# Reading an antibody interface on a DUF192 protein

The target is a DUF192 domain-containing protein from Acidobacteriota, possibly one domain of a longer chain. Its site spans strands, loops and a helical stretch, mixing charged side chains with aromatic and aliphatic ones. The binder is an antibody Fv.

Target sequence: MKVSVRNQTRNAVLGDAVEVADTSEKRRVGLLKHVRLEPGSGLWITPCESVHTFFMKFPIDLVYIDKKRKVRKVRNAVPAWRLSACLTAHSILELPAGTAKKTGTQAGDELLIETLS

Starting antibody: VH: EVQLLESGGGLVQPGGSLRLSCAASGFTFSSYDMSWVRQAPGKGLEWVSSIEDGLLDTYYADSVKGRFTISRDNSKNTLYLQMNSLRAEDTAVYYCARADLEGDDGGNDGLVWGQGTTVTVSS VL: QAVLTQPASLSASPGASASLTCTLRSGIDVGFKIIYWYQQKPGSPPQYLLRYFPVPTKQQGSGVPSRFSGSKDASANAGILLISGLQSEDEADYYCMIIHDKQYVFGGGTKLTVL

Predicted starting complex, target first:
């Protein structure tokens, strides 16, 4: 299943082909089989407040959001072999490195996540 | 080098109030989530409250909601806990804690703890 | 109903190994949780020992001996703190912690006695 993710506060698109990881298998696999993320792609992991990037092949942006889709924390260009958590998060967006910076996405921003037909 | 120094504990009657302070040094205070964790005599650790570094949102354990208020003053590097309507069950050592949830294989992670301040609620 | 369950006590001999468990409530998968461990000696605040990821890389807290290590037992839905080569100074209370539902959640603690 794919979703589009828009930053309504900044009037910017974070991704238009973001995959959803909402089962234990999908959440465990994450991006480990990927060699890169294309612009507009990504992974929305839900529910989730903690991730690691062990065995990743490329850096990613981490955007932590709560149940109301408000951004709680942003980590830019997180390299492989890292750990990250956010106490107040309900889910995490994993996006191409640089996406948050290019869109000005930061804590407090409100996101719209819509299923693609 | 990180230091967290709690103060403001003491003996208080049920229904009374106390304000705890935690003076922080050795790190950029405004960049970290801060928490209070308590330990009743002979009991385990119980998380009480947290305050975020960015949006300053506050979170409370169910046992203290409506009675306790966490706050911070980043200009003074100080964390506070205002405790109202105190009960015997609030008797504990109260620890100030800094949260560091980001890291790699080389960092200090988890909670960094102060020395604690003792609150006794007794008639 | 407890989110984290630890045995109340554990005894082991000097030089032996101790395996301290931290079992997560049904519905919370240990595979998706970072398990944090703290040591507390009488009269002192807790001290961070280590945390465990789902992969073999791990990091000790400052001054923590290498004989402390973490792992997980997926079949038991539990985090594990392993202390090898037990010494009398390892006698302490040990707490596990996770982040769950916007809270830091502690286990009840295990008192380790070194006989």
């Amino acid at each position: 299943m794919k979703v589009s993710v828009r930053n309504q506060t900044r009037n910017a698109v974070l991704g238009d082909a973001v995959e959803v990881a909402d089962t234990s298998e999908k959440r465990r696999v994450g991006l480990l089989k990927h060699v890169r993320l294309e612009p507009g792609s990504g992974l929305w992991i839900t529910p989730c407040e903690s991730v690691h990037t062990f065995f990743m092949k490329f850096p990613i942006d981490l955007v932590y959001i709560d149940k109301k889709r408000k951004v709680r924390k942003v980590r830019n260009a997180v390299p492989a072999w890292r750990l990250s958590a956010c106490l107040t998060a309900h889910s995490i967006l994993e996006l191409p490195a640089g996406t948050a910076k290019k869109t000005g996405t930061q804590a407090g921003d409100e996101l719209l996540i819509e299923t693609l037909s | 080098e990180v230091q967290l120094l709690e103060s403001g504990g003491g003996l208080v009657q049920p229904g009374g109030s106390l304000r705890l302070s935690c003076a922080a040094s050795g790190f950029t205070f405004s960049s970290y989530d801060m928490s209070w964790v308590r330990q009743a005599p002979g009991k385990g650790l119980e998380w009480v409250s947290s305050i975020e570094d960015g949006l300053l949102d506050t979170y409370y354990a169910d046992s203290v909601k409506g009675r306790f208020t966490i706050s911070r003053d980043n200009s003074k590097n100080t964390l506070y806990l205002q405790m109202n309507s105190l009960r015997a069950e609030d008797t504990a050592v109260y620890y100030c804690a800094r949260a560091d949830l980001e890291g790699d294989d080389g960092g200090n992670d988890g909670l960094v703890w102060g020395q604690g301040t003792t609150v006794t609620v007794s008639s | 109903q407890a989110v984290l369950t630890q045995p109340a006590s554990l005894s082991a001999s000097p030089g032996a190994s101790a395996s301290l468990t931290c079992t997560l409530r049904s519905g919370i998968d240990v595979g998706f949780k970072i398990i944090y461990w703290y040591q507390q000696k009488p009269g002192s605040p807790p001290q961070y020992l280590l945390r465990y990821f789902p992969v073999p890389t791990k990091q000790q807290g400052s001054g923590v001996p290498s004989r402390f290590s973490g792992s997980k037992d997926a079949s038991a839905n539990a985090g594990i703190l392993l202390i090898s080569g037990l010494q009398s100074e390892d006698e302490a209370d040990y707490y596990c912690m996770i982040i769950h539902d916007k809270q830091y959640v502690f286990g009840g603690g295990t008192k380790l006695t070194v006989l």

All structures and outcomes here are computed predictions, judged at the interface, rather than measurements. Numbering runs sequentially along each chain, not by an antibody scheme. Each step tests a substitution against the current lead, the best design so far.

## CDR-H3 and CDR-L1

Would heavy-chain Gly103→Arg compromise the antibody's hold on the target? Yes, the hold is predicted to weaken. This CDR-H3 glycine makes a backbone-to-backbone hydrogen bond with target Leu83, whereas the arginine variant cannot be placed reliably. The loop may need glycine's small size or flexibility here.

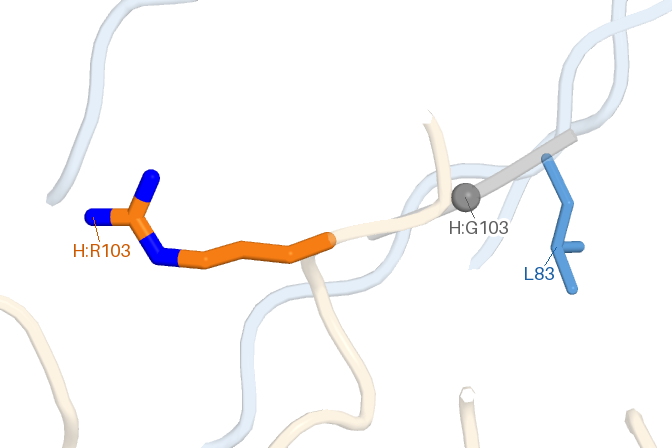
Heavy-chain Gly103→Arg near target Leu83, overlaid on the earlier pose, with the old residue gray, the new one orange and the target blue. Here and below, any dashes link polar atoms that lie close in one sampled model; the text goes by what most predictions agree on, which may be fewer bonds.

Does light-chain Ile34→His make the association less stable? Yes, modelled stability falls. In CDR-L1, the isoleucine rests against target Ser50; with histidine, no dependable pose emerges. A flat, polar ring may fit this spot less well than a branched hydrocarbon.

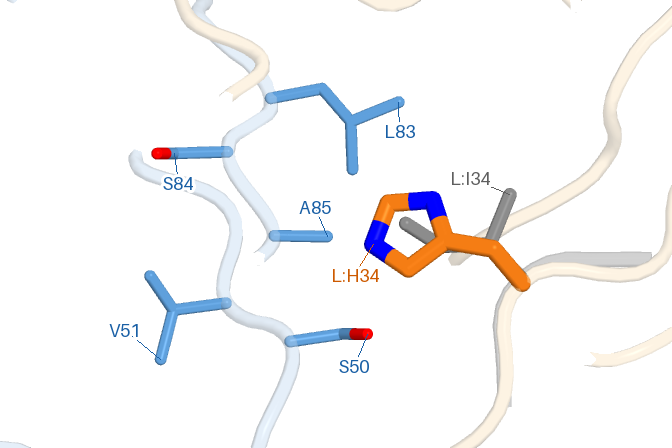
Light-chain Ile34→His overlaid on the earlier pose, with target Ser50, Val51, Leu83, Ser84 and Ala85.

Will the target be bound less tightly after heavy-chain Glu102→Asp? No, predicted binding is far tighter, and this variant becomes the current lead. Like glutamate, aspartate forms salt bridges with target Lys73 and Arg75, lies against Arg75 and hydrogen-bonds to Ser84, though its packing against Ser84 is lost. Nearby, heavy-chain Asp104 gains a salt bridge to target Arg75. The shorter acid plausibly seats CDR-H3 better against this basic patch.

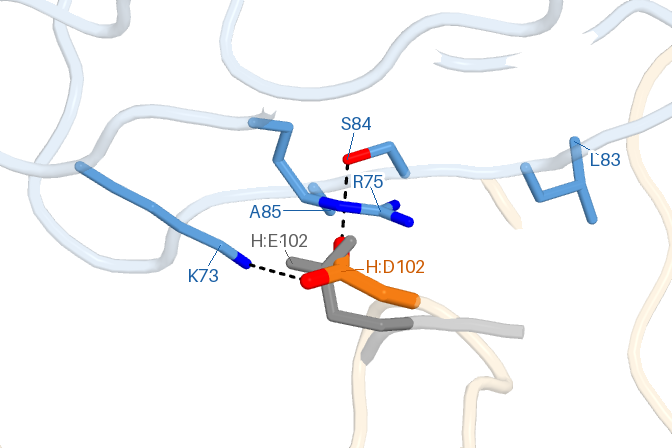
Heavy-chain Glu102→Asp with target Lys73, Arg75 and Ser84.

Does the antibody bind better with heavy-chain Asp102→Pro? No, it is expected to bind far worse. Proline has no carboxylate to pair with target Lys73 and Arg75 or to hydrogen-bond with Ser84, and it constrains the backbone. Either could matter, but the variant's pose is too uncertain to tell.

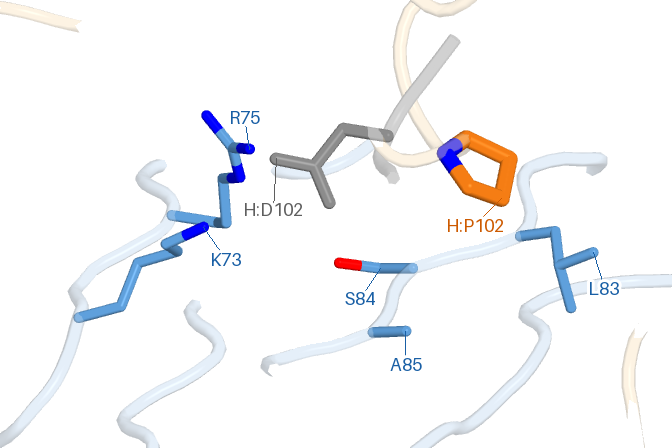
Heavy-chain Asp102→Pro with target Lys73, Arg75 and Ser84.

Is heavy-chain Leu101→Val likely to hurt the interaction? Yes, the predicted damage is large. In the current lead, this CDR-H3 leucine nestles against target Ala85 and Cys86. The valine variant has no trustworthy placement. Since valine is also hydrophobic, its shorter reach or its branching next to the backbone may be responsible.

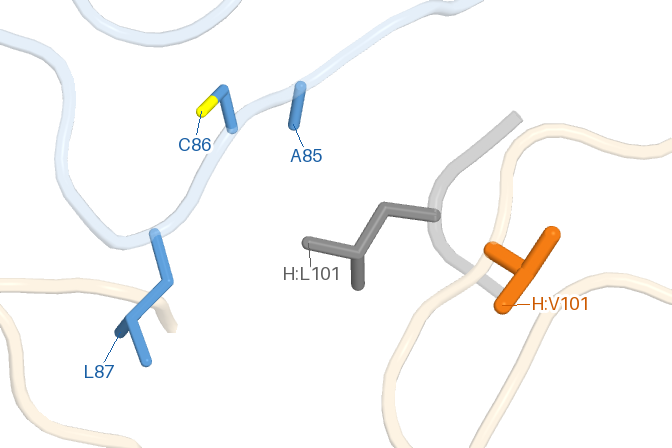
Heavy-chain Leu101→Val with target Ala85, Cys86 and Leu87.

## The light-chain face

True or false: the light-chain Arg51→Tyr variant binds less tightly than the current lead? False; computed binding is roughly equal, and arginine stays. Either side chain at this framework position leans on target Leu83, suggesting that the contact depends on surface more than on charge.

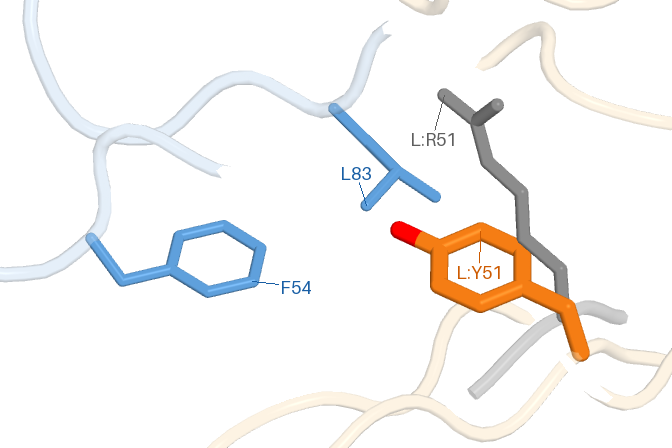
Light-chain Arg51→Tyr with target Phe54 and Leu83.

Would light-chain Phe32→Lys loosen the antibody's grip? Yes, the modelled grip is weaker. The CDR-L1 phenylalanine lies along target Ser24, Arg27 and Arg28 in the helix. Lysine keeps only the Arg27 contact and brings a positive charge close to it, while light-chain Lys102 loses touch with target Thr88. Reduced packing and charge repulsion probably both contribute.

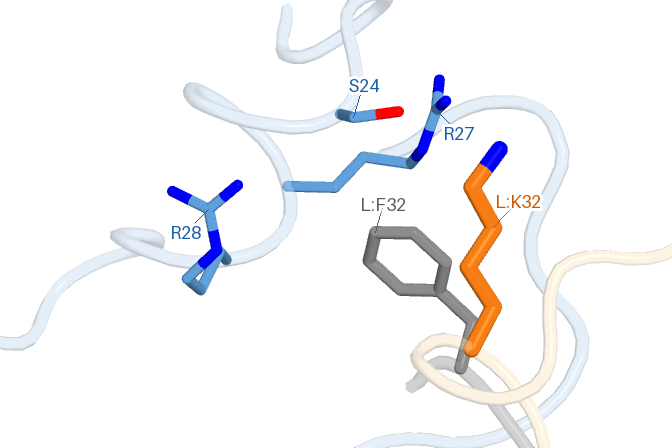
Light-chain Phe32→Lys with target Ser24, Arg27 and Arg28.

Does light-chain Pro54→Val destabilize the complex? No, the association is predicted to become more stable, and valine joins the current lead. Proline at this CDR-L2 position touches target His52. Valine keeps that contact and also reaches target Phe54, so added nonpolar packing against an aromatic ring is a reasonable explanation.

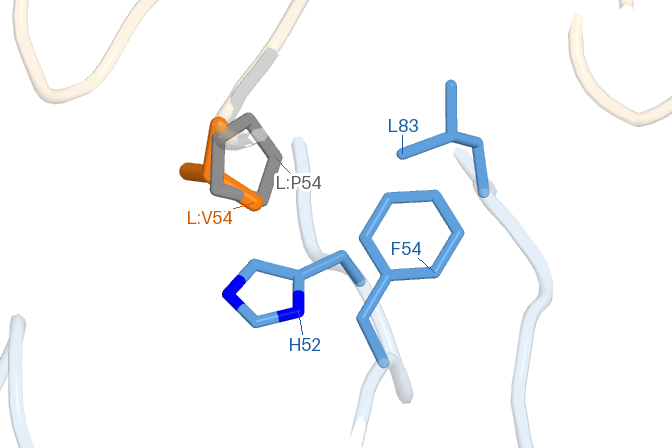
Light-chain Pro54→Val with target His52, Phe54 and Leu83.

## In and around CDR-H3, CDR-L2 and CDR-H2

Will the target be held less tightly after heavy-chain Asp109→Ala? No, the computed hold tightens, and alanine is carried forward. Neither residue at this CDR-H3 position makes a consistent contact with the target, so the contacts do not explain the gain.

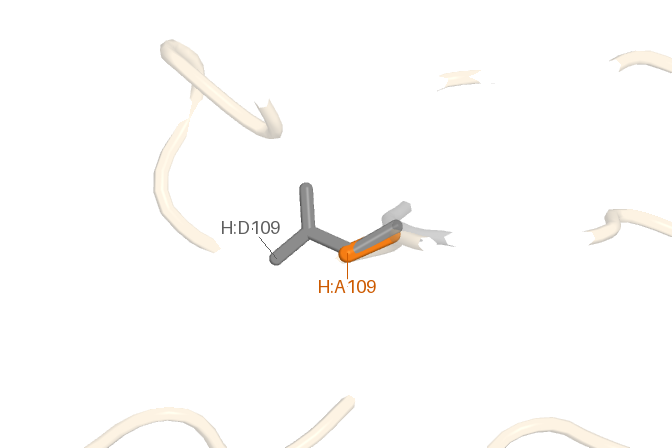
Heavy-chain Asp109→Ala, with no target residue near enough to be drawn.

Does light-chain Thr57→Asn improve binding? No, predicted binding is about the same, and threonine remains. This CDR-L2 threonine meets target Phe54 and Trp81, while asparagine meets only Phe54. Heavy-chain Asp104 also loses its salt bridge to target Arg82, which suggests that neither lost contact is essential.

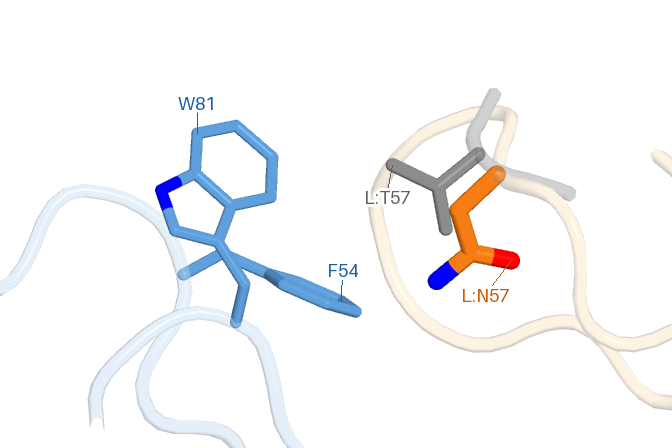
Light-chain Thr57→Asn with target Phe54 and Trp81.

Is heavy-chain Ser50→Met likely to harm the interaction? No, the modelled interaction is much the same, and serine is kept. The CDR-H2 serine only grazes target Leu87. The longer, nonpolar methionine settles against it, but the fuller contact brings no clear advantage.

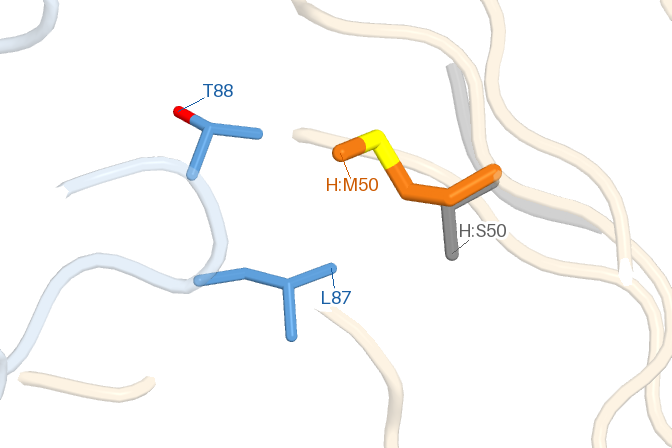
Heavy-chain Ser50→Met with target Leu87 and Thr88.

True or false: the heavy-chain Asp102→Tyr variant binds less tightly than the current lead? True; predicted binding is far weaker. Tyrosine presses against target Lys73, Arg75 and Ser84 and makes a backbone hydrogen bond with Arg75, but aspartate's salt bridges and its hydrogen bond to Ser84 disappear. Heavy-chain Asp33 and Asp53 now pair with target Lys73, and heavy-chain Leu101 gains a backbone hydrogen bond with target Ala85. These additions apparently cannot replace a short acid in this position.

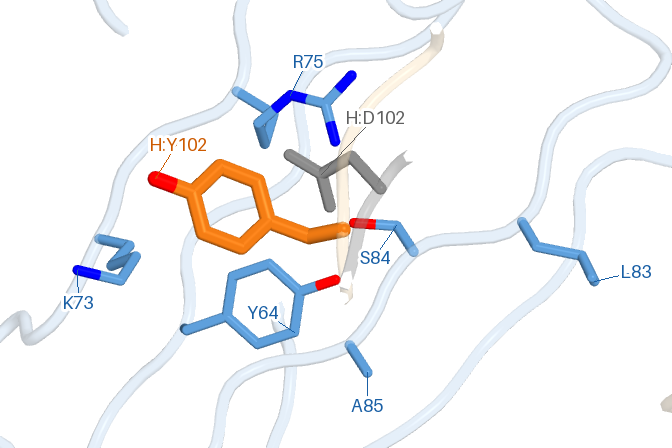
Heavy-chain Asp102→Tyr with target Tyr64, Lys73, Arg75 and Ser84.

Would heavy-chain Asp104→Gly compromise the hold on the target? Unlikely; the hold is expected to stay about the same, and aspartate is retained. Its salt bridges to target Arg75 and Arg82 give way to glancing contact with Trp81 and Arg82. Packing is also lost between heavy-chain Leu101 and target Cys86, and between light-chain Gln59 and target Leu83. However, heavy-chain Leu101 and Gly103 gain backbone hydrogen bonds with target Ala85 and Leu83, respectively, which may offset the losses.

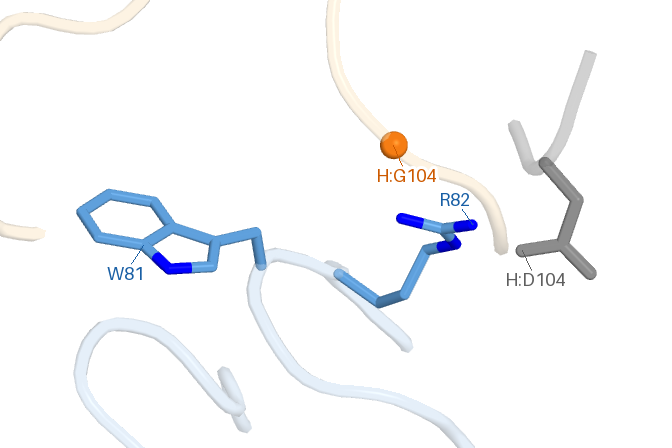
Heavy-chain Asp104→Gly with target Trp81 and Arg82, the earlier antibody overlaid on the new pose.

Does heavy-chain Ser50→Phe make the association less stable? No, computed stability is about the same, so serine stays. Phenylalanine rests against target Leu87, which serine merely brushes, and heavy-chain Asp102 gains a hydrogen bond to the backbone of target Ala85. As with methionine, filling this space seems to add little.

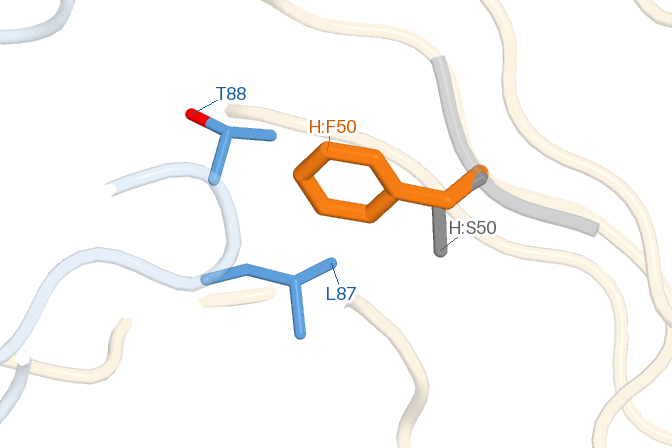
Heavy-chain Ser50→Phe with target Leu87 and Thr88.

## The whole interface

The best design of the series carries heavy-chain Glu102→Asp and Asp109→Ala with light-chain Pro54→Val. It is predicted to bind far better than the starting antibody, and its interface is modelled with confidence.

Final antibody: VH: EVQLLESGGGLVQPGGSLRLSCAASGFTFSSYDMSWVRQAPGKGLEWVSSIEDGLLDTYYADSVKGRFTISRDNSKNTLYLQMNSLRAEDTAVYYCARADLDGDDGGNAGLVWGQGTTVTVSS VL: QAVLTQPASLSASPGASASLTCTLRSGIDVGFKIIYWYQQKPGSPPQYLLRYFVVPTKQQGSGVPSRFSGSKDASANAGILLISGLQSEDEADYYCMIIHDKQYVFGGGTKLTVL

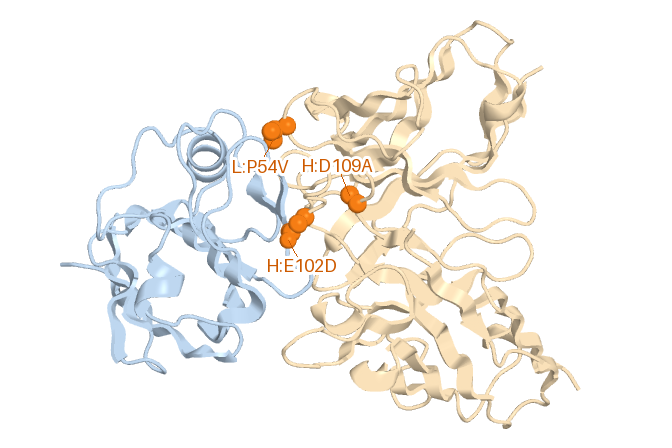
The final complex, with the target pale blue, the antibody pale orange and the side chains that differ from the start as orange spheres.

The predictions favor, above all, a short acid at heavy-chain 102 facing target Lys73 and Arg75, and leucine at heavy-chain 101 against target Ala85 through Leu87. They prefer glycine to arginine at heavy-chain 103 and, for unclear reasons, alanine to aspartate at heavy-chain 109. Heavy-chain Glu52 and Asp57 also pair with target Arg72, though no step tests them.

On the light chain, they favor nonpolar packing: phenylalanine at 32 against the target helix, isoleucine at 34 by target Ser50 and Leu83, and valine at 54 against target His52 and Phe54. Heavy-chain 50 and 104 and light-chain 51 and 57 tolerate the substitutions tried without clear gain.

The predictions argue against removing the acid at heavy-chain 102, shortening heavy-chain Leu101 to valine, putting histidine at light-chain 34, or placing a positive charge beside target Arg27.